# Side-chain changes in a minibinder against RecU

The binder covered a largely hydrophobic patch of β-strands on the Holliday junction resolvase RecU from Clostridiaceae, together with the neighboring loops and the edge of a helix. Aliphatic side chains filled the middle of this surface, with aromatic and charged residues around them.

Target sequence: MAKNQGKRFEEDFKSSMPDYCWAYRLRDSAGTWQGGENTRFTPSNICDFIVLANKNMYLLELKTIEGTSLPFSCIRENQVKELSKIDKSNIKPVFVINFRKRERTYMVAAKKVKEFIDKAERKSIPIAWCKENGIEIEGIKKRTRFRYKLDGVLL

Starting binder, 64 residues in three helices: MSREKRRRAERARKELEPDIREIADGIIEAVGEISDRFLRMFYEAFRAGGLDDLAEELKEAREQ

Computed backbone of the complex, before any changes:
């Protein structure tokens, strides 16, 4: 059933991190943060993971798609705007874009993604652009699952 | 997970603690520039990671 493919990508990516890595998968959680009185806002996570590696805190948003272009409809506008606002040198907001049929995965800075969306006449991010503007994360296929090589990228 | 593997992970995490403190201090210094959604995200992450003191420092800095 195709609906499990996104969950598989996230599981494989998480499993590729060493146990000593400080990595945290964000959960949907209403009302956990009580910074404002009687706040009733719908909590939405800005990214999927926070990872501390090589003195950097990576804010990771994971996207997976079967085709060769990631539709802008798969990217929440507020996500890319908020991730692009971080201007701290040791905090790295990035998108990790997995093209399932091509078995290719790229890490791209959130600011570059925002720039592309702002200037593009297209409504999708093509794989060729990810190759030119991102860093490829090598995936090693083990039977039906992947192990991602994070050395030299995050680690 | 074996006890030895868990202890190795705990030692490695402890060695990262100064880096986590440095990042947290940077977030606290910029609390007025960071959206409430990001501050909530950092708060939850620090709590989930067992860094309750840092999470409380962040919450207190936001309230000032």
């Amino acid at each position: 059933m195709a609906k499990n493919q996104g969950k598989r990508f996230e599981e494989d990516f998480k499993s590729s991190m060493p146990d000593y890595c400080w990595a945290y998968r964000l959960r949907d959680s209403a009302g956990t943060w009580q910074g404002g009185e009687n706040t009733r806002f719908t909590p939405s996570n800005i990214c999927d993971f926070i990872v501390l590696a090589n003195k950097n805190m990576y804010l990771l948003e994971l996207k997976t798609i079967e085709g060769t272009s990631l539709p802008f409809s798969c990217i929440r506008e507020n996500q890319v705007k908020e991730l692009s606002k971080i201007d701290k040198s040791n905090i790295k907001p990035v998108f990790v874009i997995n093209f399932r049929k091509r078995e290719r995965t790229y890490m791209v800075a959130a600011k570059k993604v925002k720039e592309f969306i702002d200037k593009a006449e297209r409504k999708s991010i093509p794989i060729a652009w990810c190759k030119e503007n991102g860093i490829e994360i090598e995936g090693i296929k083990k039977r039906t699952r992947f192990r991602y090589k994070l050395d030299g990228v995050l680690l | 997970m074996s006890r030895e593997k868990r202890r190795r992970a705990e030692r490695a995490r402890k060695e990262l603690e100064p880096d986590i403190r440095e990042i947290a201090d940077g977030i606290i210094e910029a609390v007025g520039e960071i959206s409430d959604r990001f501050l909530r995200m950092f708060y939850e992450a620090f709590r989930a990671g067992g860094l309750d003191d840092l999470a409380e420092e962040l919450k207190e800095a936001r309230e000032q």

All structures and outcomes here were computed, with no measured affinities behind them. Each mutant was compared with the parent sequence, meaning the best design up to that point.

## 1. A9Q

The first mutant carried A9Q and was predicted to bind about as strongly as the parent sequence. In helix 1, binder A9 rested against D19 in a target loop, and glutamine kept that contact. The longer, polar side chain found no additional partner, and alanine was retained.

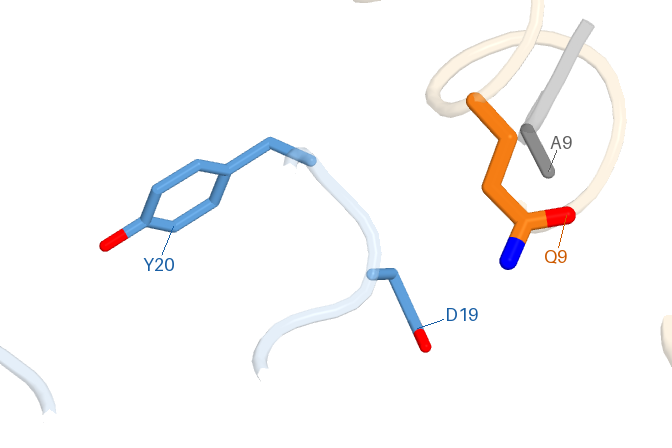
A9Q beside target D19 and Y20, with the old side chain in gray, the new one in orange and target residues in blue. Here and below, any dashes link polar atoms that lie close in one sampled model; the text goes by what most predictions agree on, which may be fewer bonds.

## 2. R37S

R37S, applied to the parent sequence, yielded a tighter predicted binder. In helix 2, binder R37 had donated a hydrogen bond to target S44 and leaned on target I46. Serine kept only the I46 contact, while over in helix 1, binder R13 came against target C21. Removing a long, charged side chain may have let the binder settle better, even at the price of a hydrogen bond. R37S was carried forward.

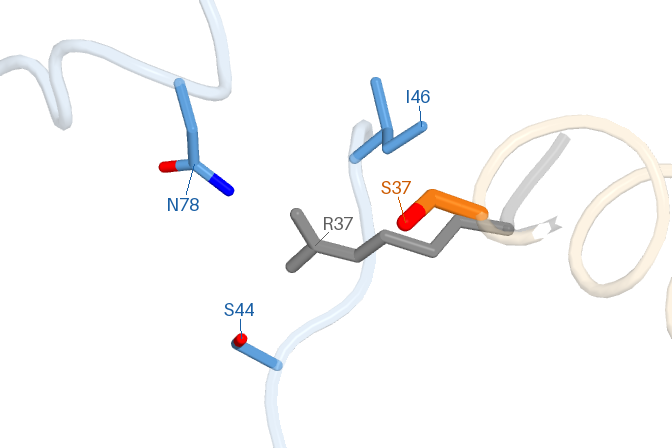
R37S with target S44, I46 and N78.

## 3. R13K

With R13K in place, the binder was predicted to underperform the parent sequence. Binder R13 had formed a hydrogen bond to the backbone of target D19 and lain along target Y20 and C21, whereas lysine only grazed target W22. Both side chains are positive, so the difference probably lay in arginine's reach and its flat guanidinium group, which can donate hydrogen bonds while lying against a surface. Arginine stayed.

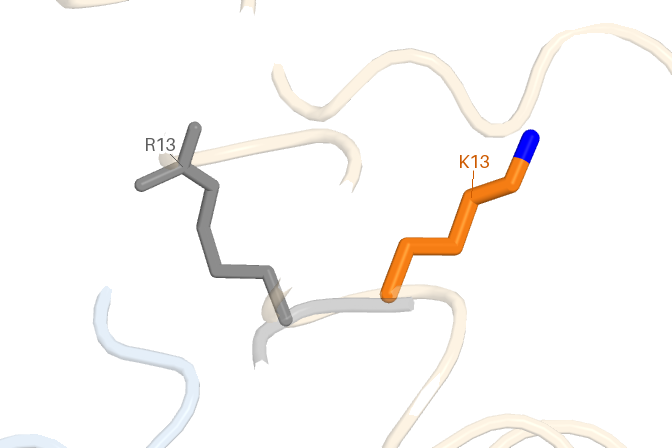
R13K, with the old binder laid onto the new pose and no target residue near enough to be drawn.

## 4. Y43F

Y43F was computed to be neutral for binding. Binder Y43, in helix 2, had touched W33 in a target loop, but phenylalanine made no lasting contact. The binder shifted, losing helix 1 contacts with target D19 and gaining others, including a hydrogen bond from the backbone of binder G49 to target W22. These gains and losses may have cancelled, and the change was not kept.

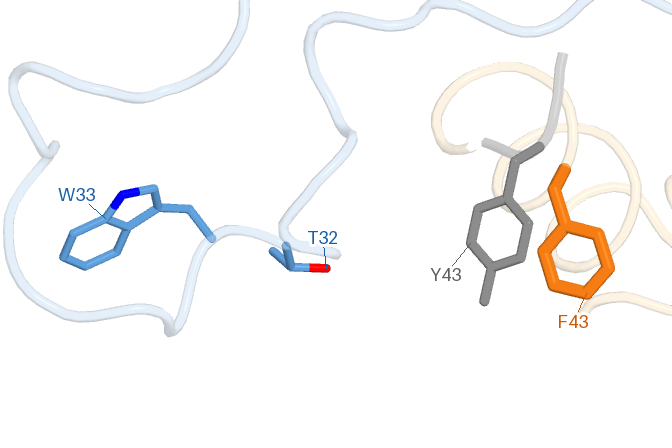
Y43F with target T32 and W33.

## 5. R62D

The predicted outcome for R62D, relative to the parent sequence, was a loss. From helix 3, binder R62 had lain against target W33 and hydrogen-bonded to the backbone of target Q34. The mutant could not be placed reliably on the target, so its contacts were unknown. A short, negative aspartate would plausibly replace neither interaction. The parent sequence kept R62.

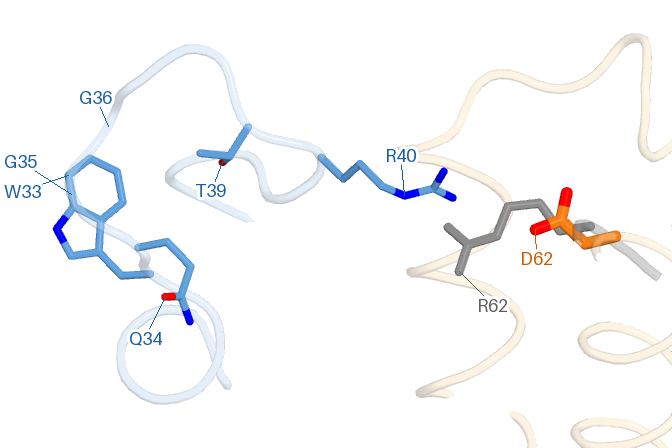
R62D near target W33, Q34, G35 and G36.

## 6. F38L

Predicted binding strength for the F38L mutant seemed level with that of the parent sequence. Binder F38, in helix 2, had sat among target I46, L59, E82, L83 and I86. Leucine still reached I46, E82 and I86, suggesting that this mostly hydrophobic site did not require an aromatic ring. The parent sequence was unchanged.

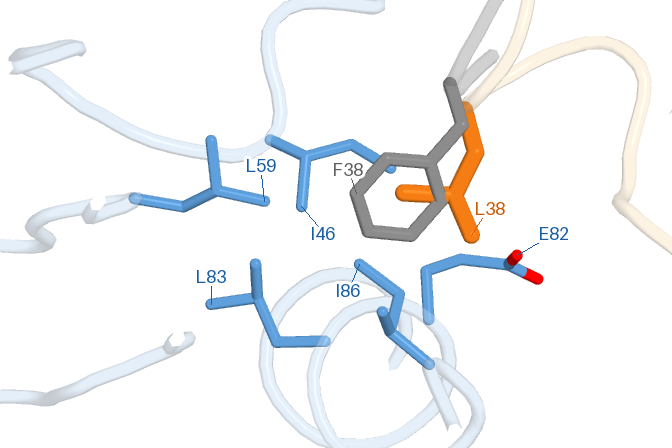
F38L among target I46, L59, E82, L83 and I86.

## 7. F38V

The next mutant, F38V, was predicted to bind more strongly than the parent sequence. Of phenylalanine's partners, valine retained only target I46 and I86. Elsewhere, binder D36 gained a hydrogen bond and packing with target W33, and binder K59 gained a hydrogen bond to the backbone of target T32.

The smaller side chain may have allowed a closer approach to that target loop, a benefit that would be missed by inspecting the changed residue alone. F38V joined R37S in the parent sequence.

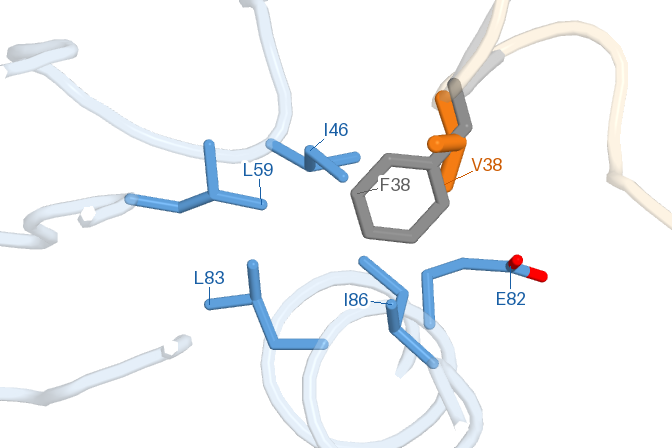
F38V among target I46, L59, E82, L83 and I86.

## 8. A9Q

A9Q, applied to this updated parent sequence, yielded a looser predicted binder. Binder A9 had been touching target D19 and Y20, while glutamine only brushed D19. Binder R13 lost its hydrogen bond to the target backbone and its contacts with target Y20 and C21, although binder R8 gained a salt bridge to target D19.

This same change had been neutral in the starting design, where R13 was not part of the interface. Once R13 was engaged, extra bulk one helical turn away apparently had something to disrupt. Alanine stayed.

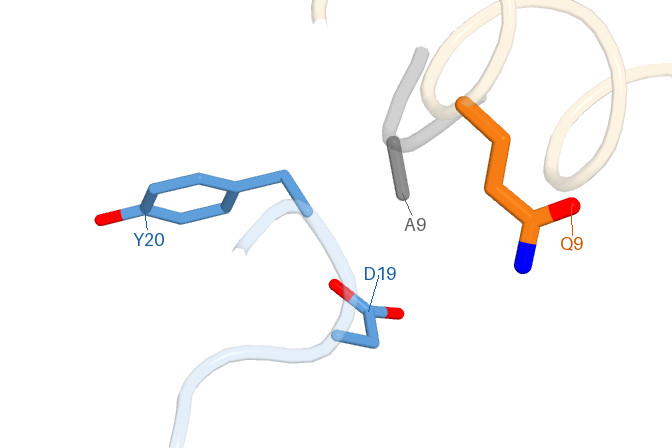
A9Q with target D19 and Y20.

## 9. I20F

With I20F in place, the binder matched the parent sequence in predicted binding. Binder I20, in helix 1, had contacted target W22 and L52, and phenylalanine added target M57. The binder also moved, and its A9 contacts and R13 hydrogen bond were lost. More hydrophobic contact on the strands seemed to be offset at the loop, and the change was set aside.

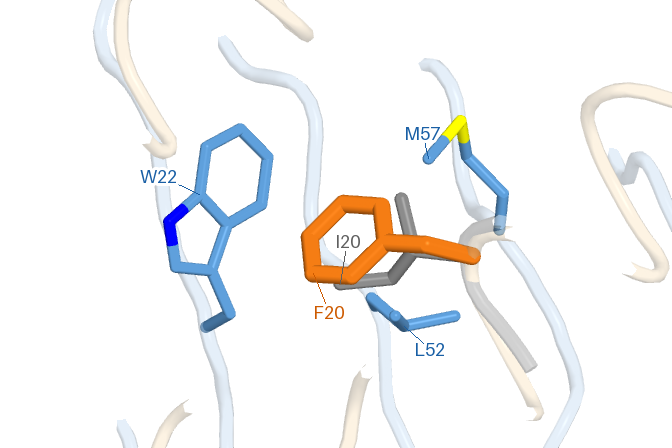
I20F with target W22, L52 and M57.

## 10. K5F

K5F was predicted to be strongly unfavorable for binding. Binder K5, early in helix 1, had only a glancing contact with target D19, and phenylalanine found no stable partner. The binder shifted, giving up its A9 contacts and R13 hydrogen bond. A positive charge near the acidic target residue may have helped to position the helix, though so slight a contact did not fully explain so large a loss. Lysine was retained.

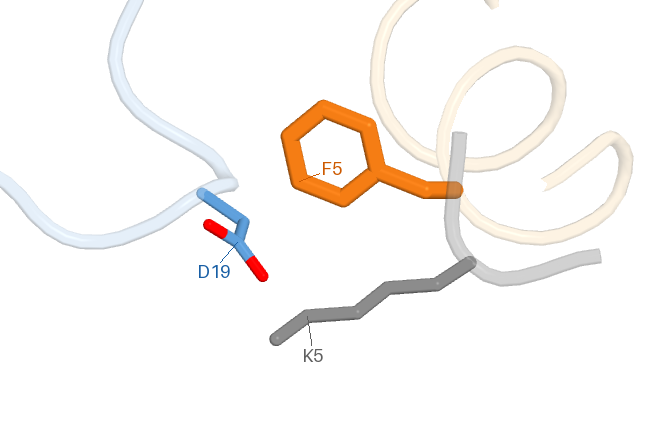
K5F beside target D19.

## 11. F42Y

Against the parent sequence, the computed outcome for F42Y was a loss. Binder F42, in helix 2, had nestled against I50, L59 and I91 on the target strands. Tyrosine kept I91 and met target M57, but left I50 and L59. A hydroxyl is costly to bury without a hydrogen-bonding partner, which probably made it a poor fit for this nonpolar surface. Phenylalanine stayed.

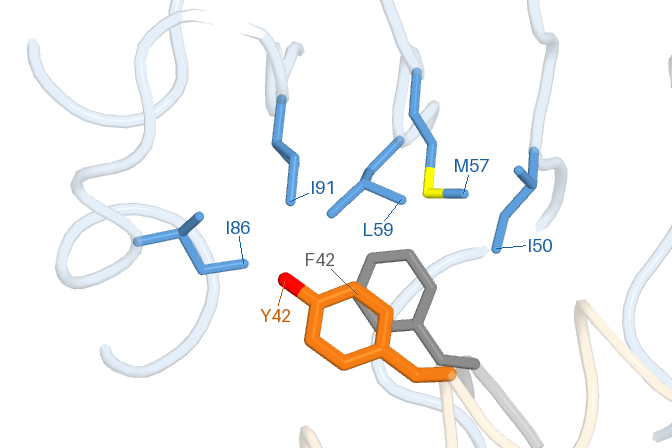
F42Y among target I50, M57, L59, I86 and I91.

## 12. G49I

Modelled binding strength for the G49I mutant seemed far lower than for the parent sequence. Binder G49, at the end of helix 2, had skimmed target W22 and Y24. Isoleucine made fuller contact with W22, but the binder's A9 contacts and R13 hydrogen bond disappeared. A branched side chain may have wedged the surfaces apart, or strained a helix end where glycine's backbone freedom is often useful. The change was dropped.

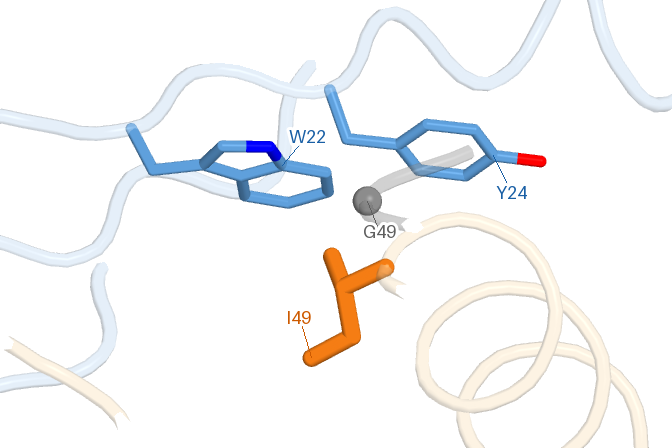
G49I with target W22 and Y24.

## 13. Y43L

When Y43L was evaluated, the binder was predicted to bind more weakly than the parent sequence. Binder Y43 had by now been hydrogen-bonding to target T32 as well as touching target W33. Leucine held neither, and the binder moved. Since phenylalanine had been tolerated, an aromatic ring may matter here, although that comparison used an earlier parent sequence and phenylalanine also lost the W33 contact. Tyrosine was kept.

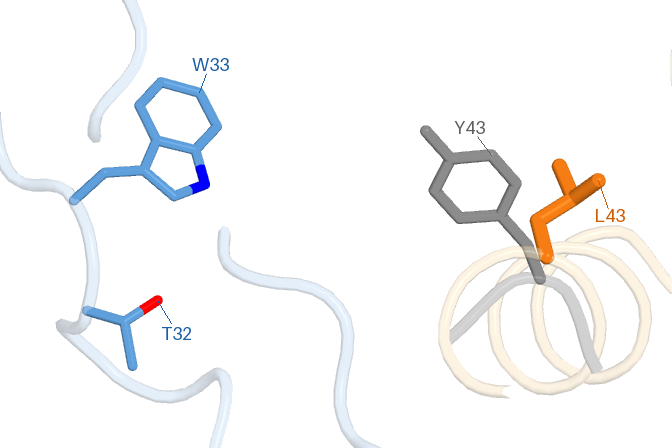
Y43L with target T32 and W33.

## 14. D19S

D19S, applied to the binder's own D19 in helix 1, yielded a much looser predicted binder. Both aspartate and serine touched target K55, so the local contacts did not explain the drop. Removing a negative charge beside that lysine may have weakened an attraction, even though no salt bridge had been seen. Binder R13 also lost its hydrogen bond and its contact with target Y20. Aspartate stayed.

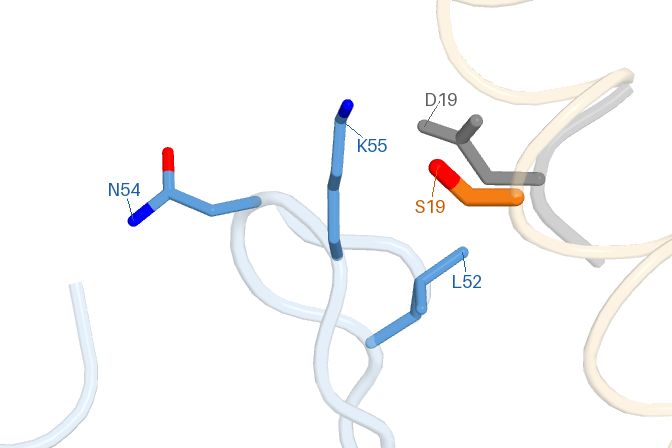
Binder D19S with target L52, N54 and K55.

## 15. A48I

With A48I in place, the binder was predicted to outperform the parent sequence. Binder A48, late in helix 2, had reached only target Y24. Isoleucine kept that contact and extended to target L26, while binder A12 and I20 gained contacts with target Y20 and M57, respectively. The larger hydrophobic side chain probably filled available space, unlike the same residue next door at position 49. A48I was carried forward.

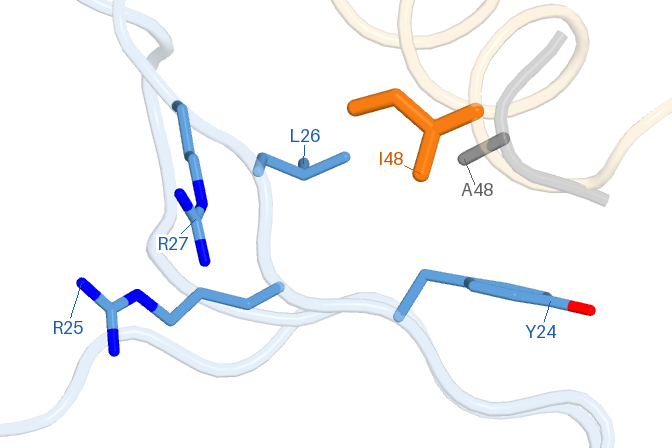
A48I with target Y24, R25, L26 and R27.

## 16. A9Q

A9Q, in the parent sequence that now included A48I, was unfavorable for predicted binding. Alanine's contact with target D19 dwindled to a light touch with glutamine, and binder R13 again came away from target D19, Y20 and C21. A salt bridge from binder R8 to target D19 and a hydrogen bond from binder Y43 to target T32 apparently could not compensate. The change was not kept.

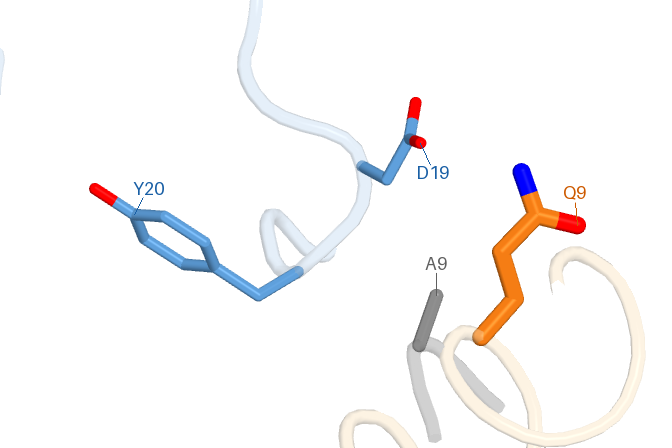
A9Q beside target D19 and Y20.

## 17. A9L

The predicted outcome for A9L, compared with the parent sequence, was a large loss. Leucine kept alanine's contact with target D19 and added target Y20, yet binder R13 lost the same interactions as with glutamine. Because a polar and a nonpolar replacement both displaced R13, size was the likelier problem. Alanine remained.

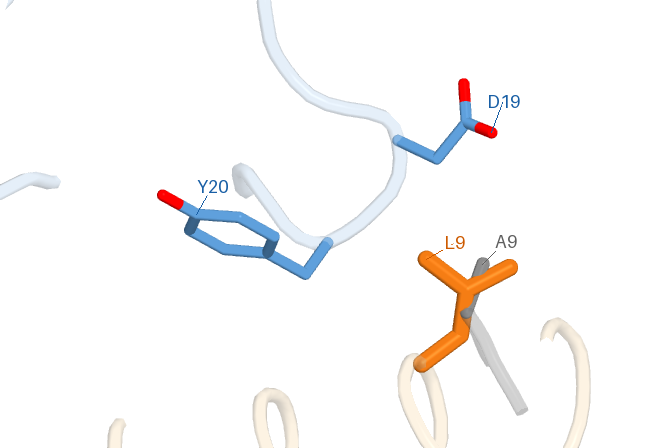
A9L beside target D19 and Y20.

## What this target wants from a binder

The best design combined R37S, F38V and A48I. It was predicted to bind far better than the starting design, and its interface was modelled with confidence.

Final sequence: MSREKRRRAERARKELEPDIREIADGIIEAVGEISDSVLRMFYEAFRIGGLDDLAEELKEAREQ

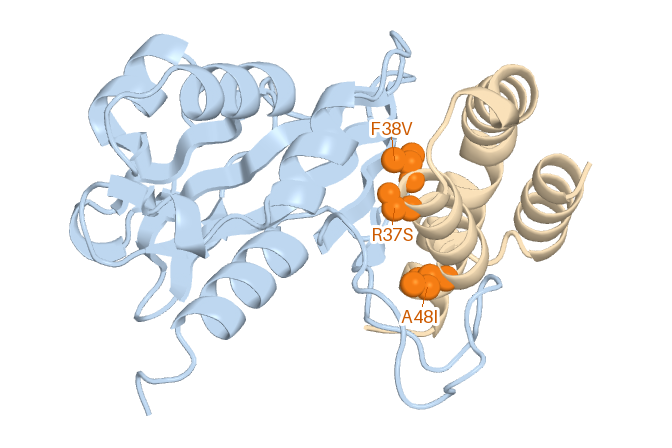
The whole final complex, with the target in pale blue, the binder in pale orange and the side chains that differ from the start as orange spheres.

The predictions favored a hydrophobic center, with binder L16, I20, I23, I27, M41, F42 and A45 covering the target strands. Around it, the preferred size depended on position: a small serine at 37, a compact valine at 38 against target I46 and I86, and a larger isoleucine at 48 against target Y24 and L26.

At the edges, they favored arginine at binder position 13, with a small alanine at 9, along the target loop from D19 to W22. Binder D36, L39, R40, Y43, K59 and R62 surrounded target W33, where an aromatic residue at 43 and arginine at 62 fared best. Binder K5 and D19, each near an opposite charge on the target, were worth keeping despite their modest contacts.

The changes to avoid, by these predictions, were added bulk at binder position 49 or, once R13 was engaged, at 9, along with a hydroxyl on F42, lysine at 13, leucine at 43, aspartate at 62 and the uncharged replacements tried at 5 and 19. Extra contact at one position was no guarantee of a predicted gain when the rest of the interface had to move to accommodate it.